# Substitutions in an antibody Fv against Phi 11 orf35

The antibody covers a patch of *Staphylococcus aureus* Phi 11 orf35 made of short strands, their adjoining loops and a small helix that leads into a lysine-rich tail.

Target sequence: MPEIIGIVKVDFTDLEDNRHVYMKGHVYPRKGYDPTDERIKALASVENKRNEQMIYIVNDKLTKKNLSK

Starting Fv: VH: EVQLVQSGAEVKKPGDSLKISCKGSGYTFTSYSIGWVRQKPGKGLEWMGIIDPEDSDTRYSPSSLGQVSISVDKSISTAYLQWSSLKASDTAMYYCARAKDKSGDSVRSQYLGYWGQGTLVTVSS VL: QSVLTQPPSVSAAPGQKVTISCSGSNSNIDFLGASWYQQLPETAPKLLIYENNKRASGIPDRFSGSKSGTSATLGITGLQTGDEADYYCGTFDVNLFAYVFGTGTKVTVL

Backbone model:
């Protein structure tokens, strides 16, 4: 069950998702992709090969699943 | 000639349930997201949420989450806004609106290009 | 307080120009730009400007938009009595993960 984890901050090609191209403003992950926690942390921080934050982390659960309380 | 036609005005009491509708025509219904916007008497516009009719992927504003339900029946090109228990503070004009551009993976294109005529909901005790 | 702040009102004589500001932040206008909506009295809103400066279909070129950093501006030249309305900016906010409208501006033609 993929959930929105972030919003793309800068354009990048996701080598871990079959070179899918993310553009600024896209939701991450794309529908049908289930990233590892390690991948998410790398994209959301500057500690990656590009030395830049590539996604903003958002809490999709507050906007979608709060109704389950 | 994109049209969004909403159900008629409602007069309700606190605690009543309600489901209002928004029927789209003149375009491929499943290709564009539908948003709901509230306007309380004398106040500004308040975005409530949006739904992608293709897969029913739904997003709510923080103030609407847990308070209303947005849904679609794509077989009749209709979106819905629903309360299980109305409050007096739910008195408002409710608009449905279609995104200008086709649904996609980007939040940049959630601006609302076509608007319904509005449904006035009055909740009085 | 409000995520997108607009002046409550602006006014000018017919034929003049008015501008309406929309003050946002790095998490909305600066990052994602802005759209503008017109609400004539007793009517539904309609889209005027999207992606900062693009006019929606049927909108005359006396309506214009721009963005600078965290702020957006709507300009109306050749002001007409039919332009008396409420005007709202709108954008997506990444912190709220939600679309938001500005506080609204009433345009009065003197």
């Amino acid at each position: 069950m993929p959930e929105i984890i972030g919003i793309v901050k800068v354009d990048f090609t996701d080598l871990e998702d079959n070179r899918h191209v993310y553009m600024k403003g896209h939701v991450y992950p794309r529908k049908g992709y289930d990233p590892t926690d390690e991948r998410i942390k790398a994209l959301a921080s500057v500690e990656n090969k590009r030395n830049e934050q590539m996604i903003y982390i958002v809490n999709d659960k507050l906007t979608k699943k709060n109704l389950s309380k | 000639e994109v049209q969004l036609v909403q159900s008629g005005a409602e007069v309700k009491k606190p605690g009543d349930s309600l489901k209002i509708s928004c029927k789209g025509s003149g375009y491929t219904f499943t290709s564009y997201s539908i948003g709901w916007v509230r306007q309380k008497p004398g106040k500004g516009l308040e975005w409530m949420g949006i739904i992608d009719p293709e897969d029913s992927d739904t997003r709510y504003s923080p103030s609407s989450l847990g308070q209303v339900s947005i849904s679609v029946d794509k077989s009749i090109s209709t979106a819905y806004l629903q309360w299980s228990s109305l409050k007096a503070s739910d008195t408002a004009m409710y608009y449905c609106a279609r995104a200008k551009d086709k649904s996609g993976d980007s939040v940049r294109s959630q601006y609302l290009g076509y608007w319904g005529q509005g449904t006035l909901v009055t909740v009085s005790s | 307080q409000s995520v997108l702040t607009q002046p409550p009102s602006v006014s000018a004589a017919p034929g003049q120009k008015v501008t309406i500001s929309c003050s946002g932040s790095n998490s909305n206008i600066d990052f994602l730009g802005a759209s503008w909506y017109q609400q004539l009295p007793e009517t539904a809103p309609k889209l005027l400007i999207y992606e900062n400066n693009k006019r929606a279909s049927g909108i005359p070129d006396r309506f214009s938009g721009s963005k600078s950093g965290t702020s957006a501006t709507l300009g109306i030249t050749g002001l007409q009595t039919g332009d008396e309305a409420d005007y709202y900016c709108g954008t997506f906010d990444v912190n709220l993960f939600a679309y938001v409208f500005g506080t609204g501006t009433k345009v009065t033609v003197l």

Every structure and effect described here is computed, and none rests on a binding measurement. Residues are numbered sequentially along each chain, not by an antibody scheme. Each design is made from the working design, the best so far, and compared with it.

## Light-chain F31Q

The first substitution trades an aromatic ring in CDR-L1 for a polar amide. The starting Fv has no reliable placement on the target, so light-chain F31 has no contacts to assign. Computed binding goes down. The variant cannot be placed with confidence either, leaving no structural explanation, and phenylalanine stays.

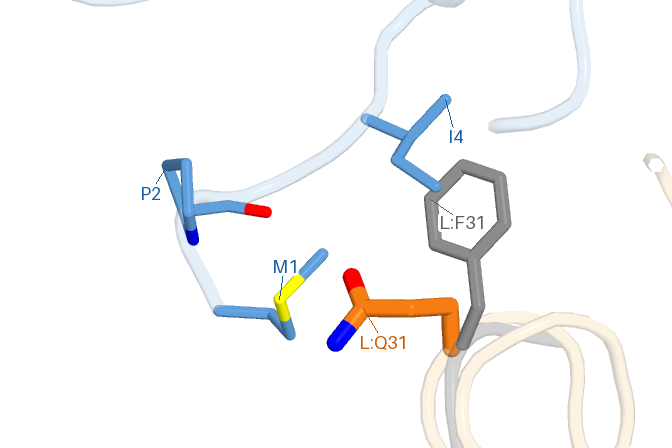
Light-chain F31Q near target M1, P2 and I4, with the old binder laid onto the new pose (old side chain gray, new one orange, target residues blue). The close-ups each come from a single predicted structure, whose polar contacts are dashed; some don't hold up in repeat predictions, and the text doesn't count them.

## Heavy-chain S106N

In CDR-H3, a serine whose contacts are likewise undefined becomes asparagine. Predicted binding is improved, and this becomes the working design. The Fv now has a definite pose, in which heavy-chain N106 hydrogen-bonds to the backbone of target K24 and rests against G25 and H26. The longer amide probably reaches a stretch of the target that serine engages poorly.

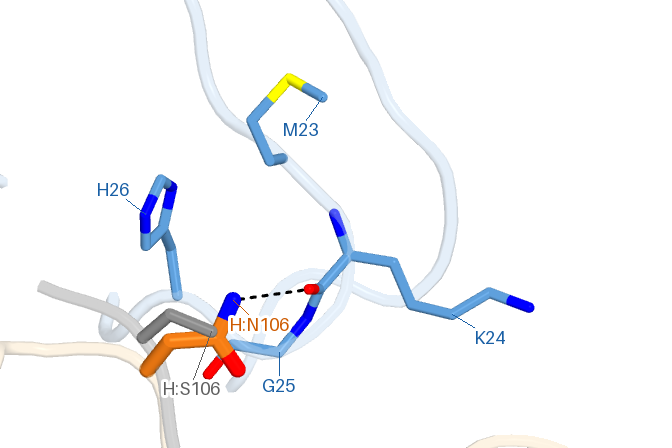
Heavy-chain S106N beside target M23, K24, G25 and H26.

## Light-chain F31R

Light-chain F31, now seen lying against target I7, K9 and Y56, is replaced by arginine. Predicted binding is much weaker, and the pose becomes uncertain. A positive charge beside target K9, in place of a nonpolar ring, is a likely cause. Together with the glutamine result, this suggests that the patch disfavors polar side chains.

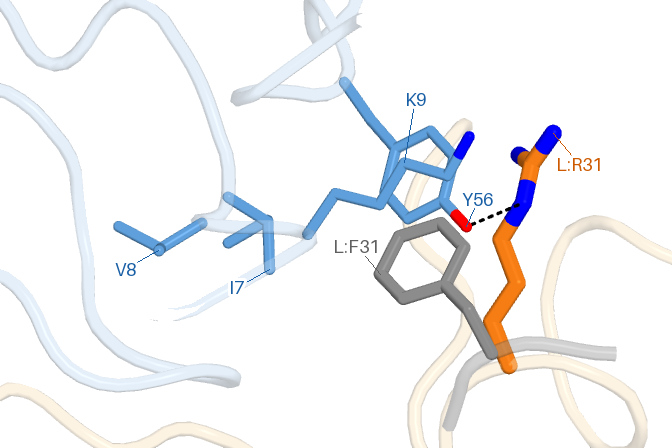
Light-chain F31R with target I7, V8, K9 and Y56.

## Light-chain V94G

This substitution removes a CDR-L3 side chain that contacts target I7 and Y56. It is predicted to weaken binding. Glycine only grazes target Y56, and the Fv shifts, rearranging heavy-chain contacts along the target's helix and tail. Valine seems to fill a hydrophobic space that helps set the orientation, and it is retained.

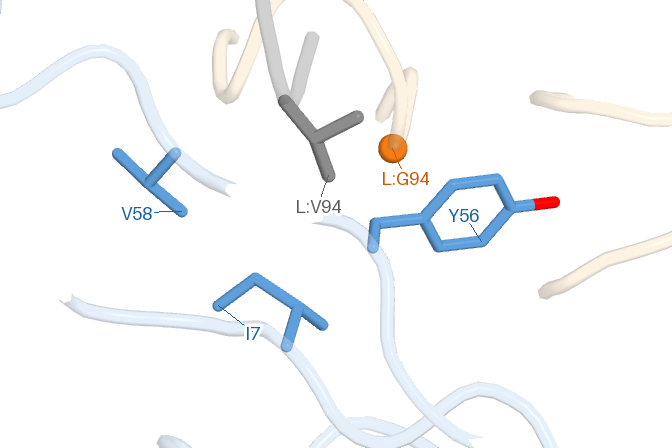
Light-chain V94G with target I7, Y56 and V58.

## Heavy-chain N106V

Valine replaces the asparagine that bonds to the target's K24 backbone and touches G25 and H26. Predicted binding is reduced. Of these partners, valine keeps only H26, and neighboring heavy-chain V107 loses its contact with target I7. A branched, nonpolar side chain apparently seats this part of the loop less well, so asparagine remains.

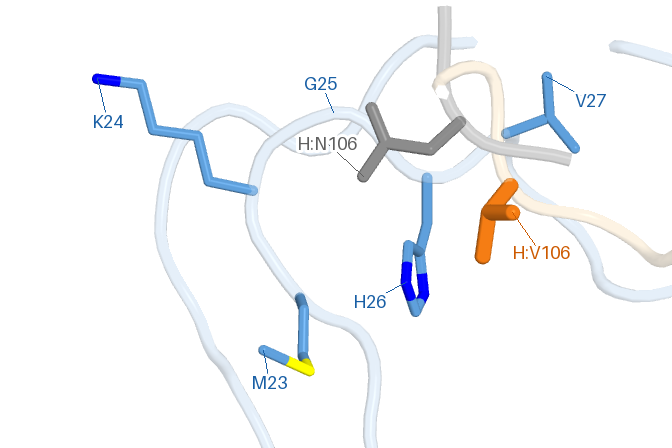
Heavy-chain N106V along target residues M23 to V27.

## Light-chain L32Q

Light-chain L32 in CDR-L1 makes only glancing contact with target G25, and here it becomes glutamine. Computed binding goes down sharply, and no dependable pose emerges. So faint a contact does not explain the loss, though leucine may help support the surrounding antibody loops.

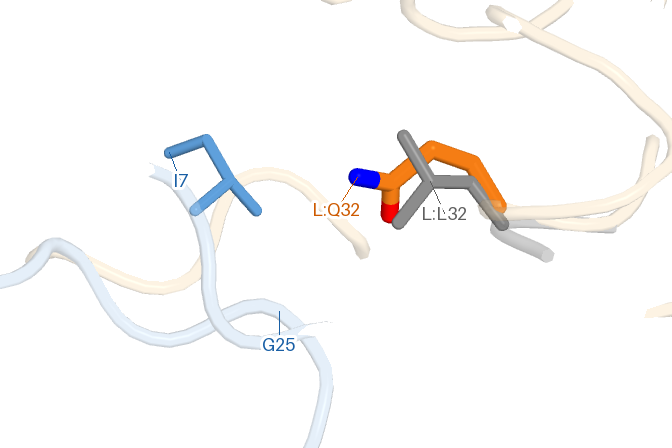
Light-chain L32Q near target I7 and G25, with the variant laid onto the earlier design's pose.

## Light-chain F97V

The ring of light-chain F97 in CDR-L3 spans target I4, I7, V58, D60 and T63. With valine in its place, predicted binding is essentially unchanged. Valine reaches only target V58, while heavy-chain R59 picks up a contact with target I4, which may partly compensate. The working design keeps phenylalanine.

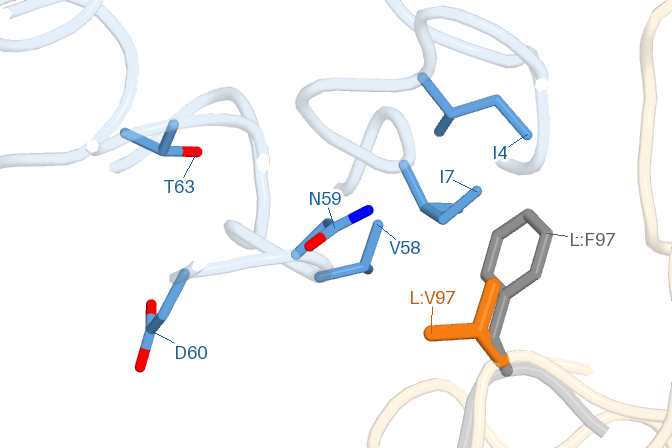
Light-chain F97V among target I4, I7, V58, D60 and T63.

## Heavy-chain D105S + heavy-chain R108G + light-chain N95D

Heavy-chain D105 pairs backbone to backbone with target V27, heavy-chain R108 leans on target G25, and light-chain N95 brushes target L62. When they become serine, glycine and aspartate, respectively, predicted binding is stronger, and all three are carried forward.

Heavy-chain S105 preserves the backbone pairing, heavy-chain G108 scarcely reaches target G25, and light-chain D95 gains a hydrogen bond to target Y56. A carboxylate is a good acceptor for a tyrosine hydroxyl, but no single substitution can be credited. Heavy-chain N106 also loses its bond to target K24, so that bond appears dispensable here.

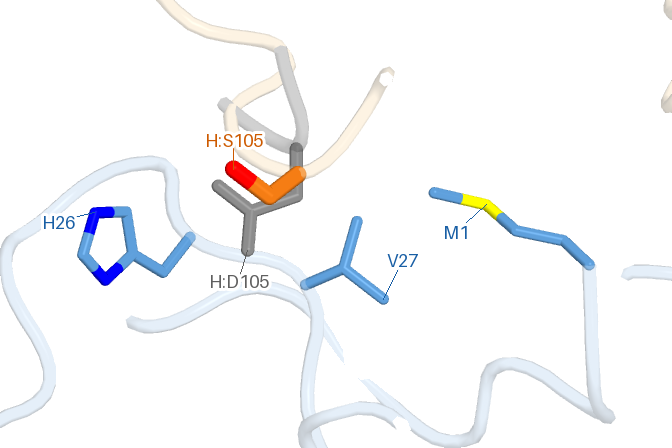
Heavy-chain D105S with target M1, H26 and V27.

## Heavy-chain V107Y

Tyrosine replaces a CDR-H3 valine that sits against target I7 and shares a backbone hydrogen bond with target G25. The substitution is predicted to weaken binding greatly. Tyrosine lies against target I4 and V27 instead, and the bond to G25 passes to heavy-chain G108. The ring is probably too large for valine's place and pushes the loop out of register.

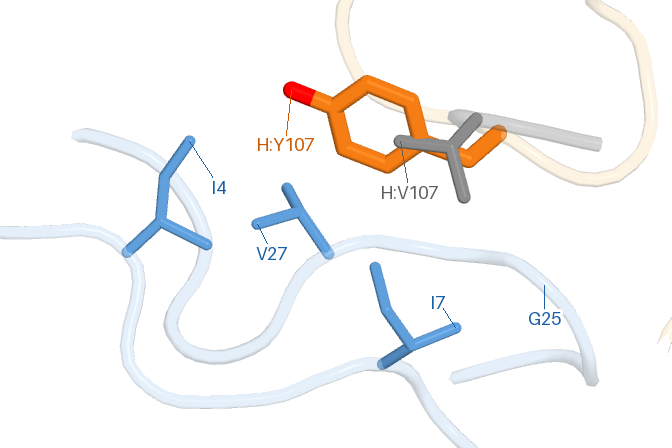
Heavy-chain V107Y with target I4, I7, G25 and V27.

## Heavy-chain T58E + heavy-chain S103E + light-chain F31W

Glutamates replace heavy-chain T58, which skims target T63, K64 and K65, and heavy-chain S103, which has no consistent partner. Tryptophan replaces light-chain F31, which by now contacts target I7, V8, K9, K24 and Y56 and has a backbone hydrogen bond with K24. Predicted binding is much reduced, and none of the three is kept.

Tryptophan holds on to target I7, K9 and Y56 but loses V8 and K24. Neither glutamate finds a salt bridge: heavy-chain E58 has no lasting contact, and E103 just reaches target H26. The larger ring or the unpaired charges could be responsible, and this design cannot separate them.

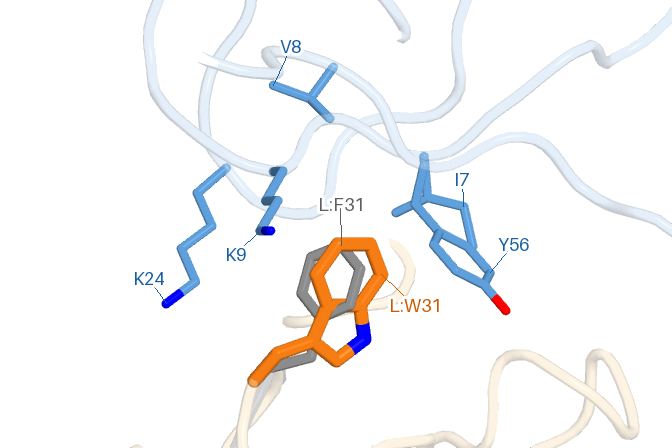
Light-chain F31W with target I7, V8, K9, K24 and Y56.

## Heavy-chain T58S

The same CDR-H2 threonine, in light contact with target T63 to K65, now loses its methyl group. Computed binding goes up, and serine enters the working design. Heavy-chain S58 makes a backbone hydrogen bond with target K64, and heavy-chain S69 in the framework gains a hydrogen bond to target K65. The smaller residue may let the tail settle closer against the heavy chain.

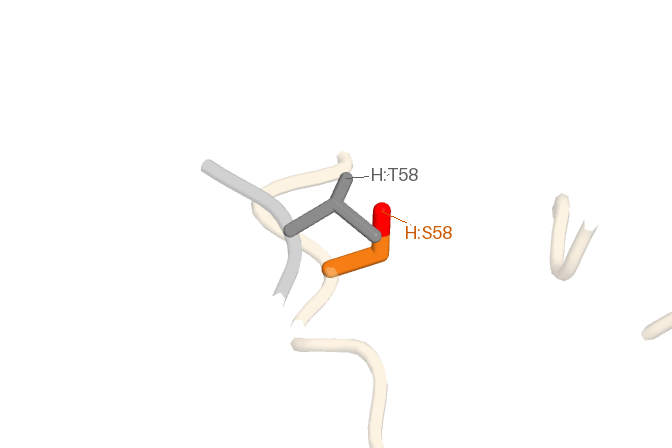
Heavy-chain T58S, with no target residue near enough to draw.

## Light-chain L96P

Proline takes the place of a CDR-L3 leucine that has only marginal contact with target T63. Predicted binding is far weaker. Proline grazes target N59 and T63, and heavy-chain P62 gains contact with T63, but heavy-chain R59 loses its hydrogen bond to the target's D60 backbone and its packing against D60 and K64. Proline's constrained backbone plausibly reshapes the loop and disturbs the adjacent heavy chain.

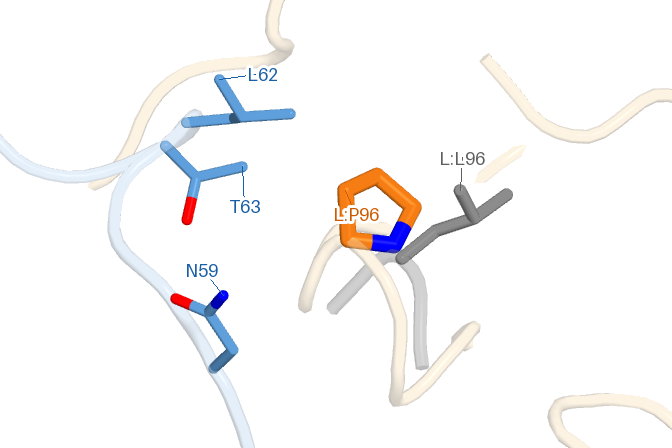
Light-chain L96P with target N59, L62 and T63.

## Light-chain D30E

This substitution adds a methylene to a CDR-L1 aspartate at the fringe of target K24. Computed binding goes down. Glutamate touches that lysine just as faintly, while heavy-chain R59 loses its packing against target D60. The local contacts offer no clear explanation, and aspartate stays.

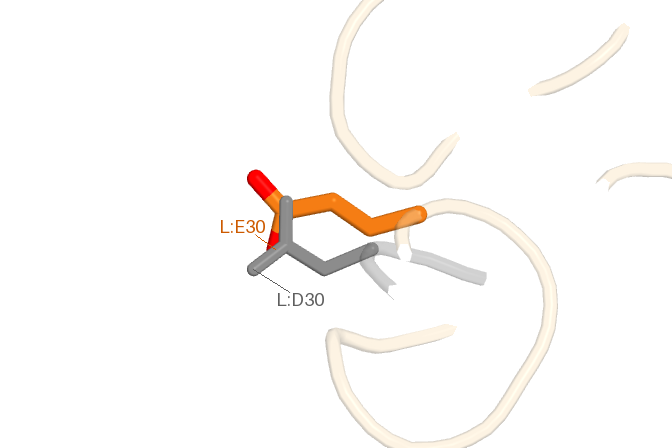
Light-chain D30E, with no target residue close enough to show.

## Heavy-chain D57G + light-chain D95T + light-chain F97D

Heavy-chain D57 forms a salt bridge with target K64, light-chain D95 hydrogen-bonds to target Y56, and light-chain F97 covers target I4, I7, V58 and D60. Changing them to glycine, threonine and aspartate is predicted to weaken binding severely.

The first two positions lose steady contact, and light-chain D97 touches only target V58. The Fv moves, and heavy-chain R59 loses its salt bridge and other contacts with target D60. Lost polar pairings and a new charge near nonpolar and acidic target residues could all contribute.

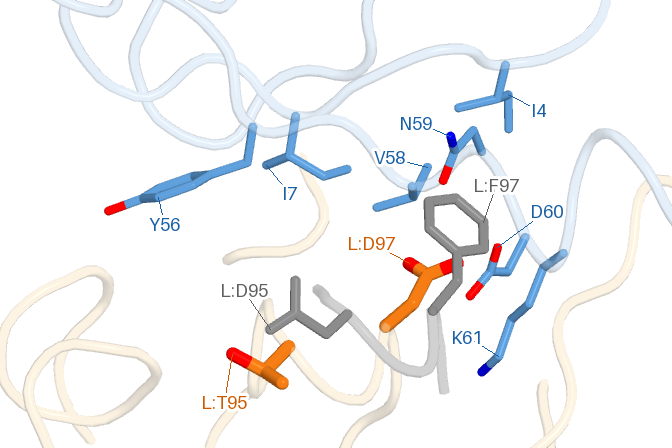
Light-chain F97D + D95T with target I4, I7, Y56, V58 and D60.

## Heavy-chain S105G + heavy-chain V107A + light-chain L32Y

Heavy-chain S105 and V107, paired with the backbones of target V27 and G25, are both trimmed, the valine being also in contact with target I7. Light-chain L32, at the edge of target G25, grows to tyrosine. Predicted binding is greatly reduced, and the working design stands.

Both backbone bonds survive, and tyrosine adds a hydrogen bond to the target's G25 backbone, but alanine no longer reaches I7. The Fv repositions: heavy-chain D57 switches from target K64 to K31, and heavy-chain R59 loses its backbone bond and packing with target D60. The new bond seems not to offset these disruptions, though no one substitution can be blamed.

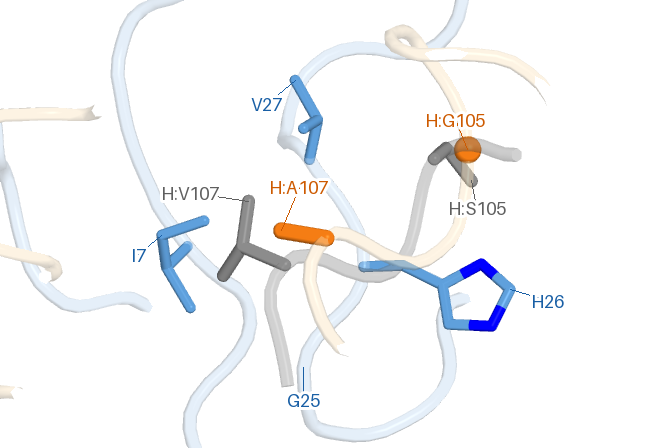
Heavy-chain V107A + S105G with target I7, G25, H26 and V27.

## Heavy-chain T58S + D105S + S106N + R108G with light-chain N95D

The best design overall is the one completed by heavy-chain T58S. Its predicted binding is much stronger than that of the starting Fv, and its interface is modelled with moderate confidence.

Final Fv: VH: EVQLVQSGAEVKKPGDSLKISCKGSGYTFTSYSIGWVRQKPGKGLEWMGIIDPEDSDSRYSPSSLGQVSISVDKSISTAYLQWSSLKASDTAMYYCARAKDKSGSNVGSQYLGYWGQGTLVTVSS VL: QSVLTQPPSVSAAPGQKVTISCSGSNSNIDFLGASWYQQLPETAPKLLIYENNKRASGIPDRFSGSKSGTSATLGITGLQTGDEADYYCGTFDVDLFAYVFGTGTKVTVL

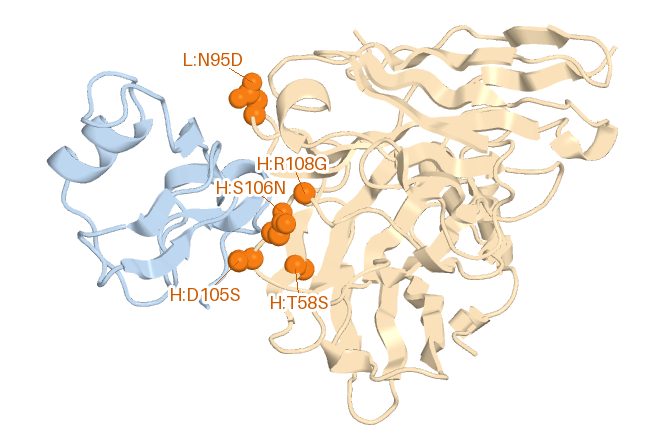
The whole final complex, with the target pale blue, the binder pale orange and side chains that differ from the start as orange spheres.

The predictions favor nonpolar side chains of suitable size around target I7 and Y56: phenylalanine at light-chain 31, and valine at light-chain 94 and heavy-chain 107. Light-chain 97 accepts phenylalanine or valine. Alongside them, heavy-chain 105 and 107 pair with the backbones of target V27 and G25, with asparagine preferred between them, while light-chain D95 bonds to target Y56.

At the target's helix and tail, the favored contacts are largely polar. Heavy-chain D57 and R59 form salt bridges with target K64 and D60, respectively, and a small serine suits heavy-chain 58. Heavy-chain framework residues Y60, L65 and S69 extend the interface over target T63 and K65.

The predictions argue against glutamine or arginine at light-chain 31, glycine at light-chain 94 and a bulky ring at heavy-chain 107. They also favor keeping light-chain D30, L32 and L96, where the substitutions tried reduce computed binding even though the original residues hardly meet the target.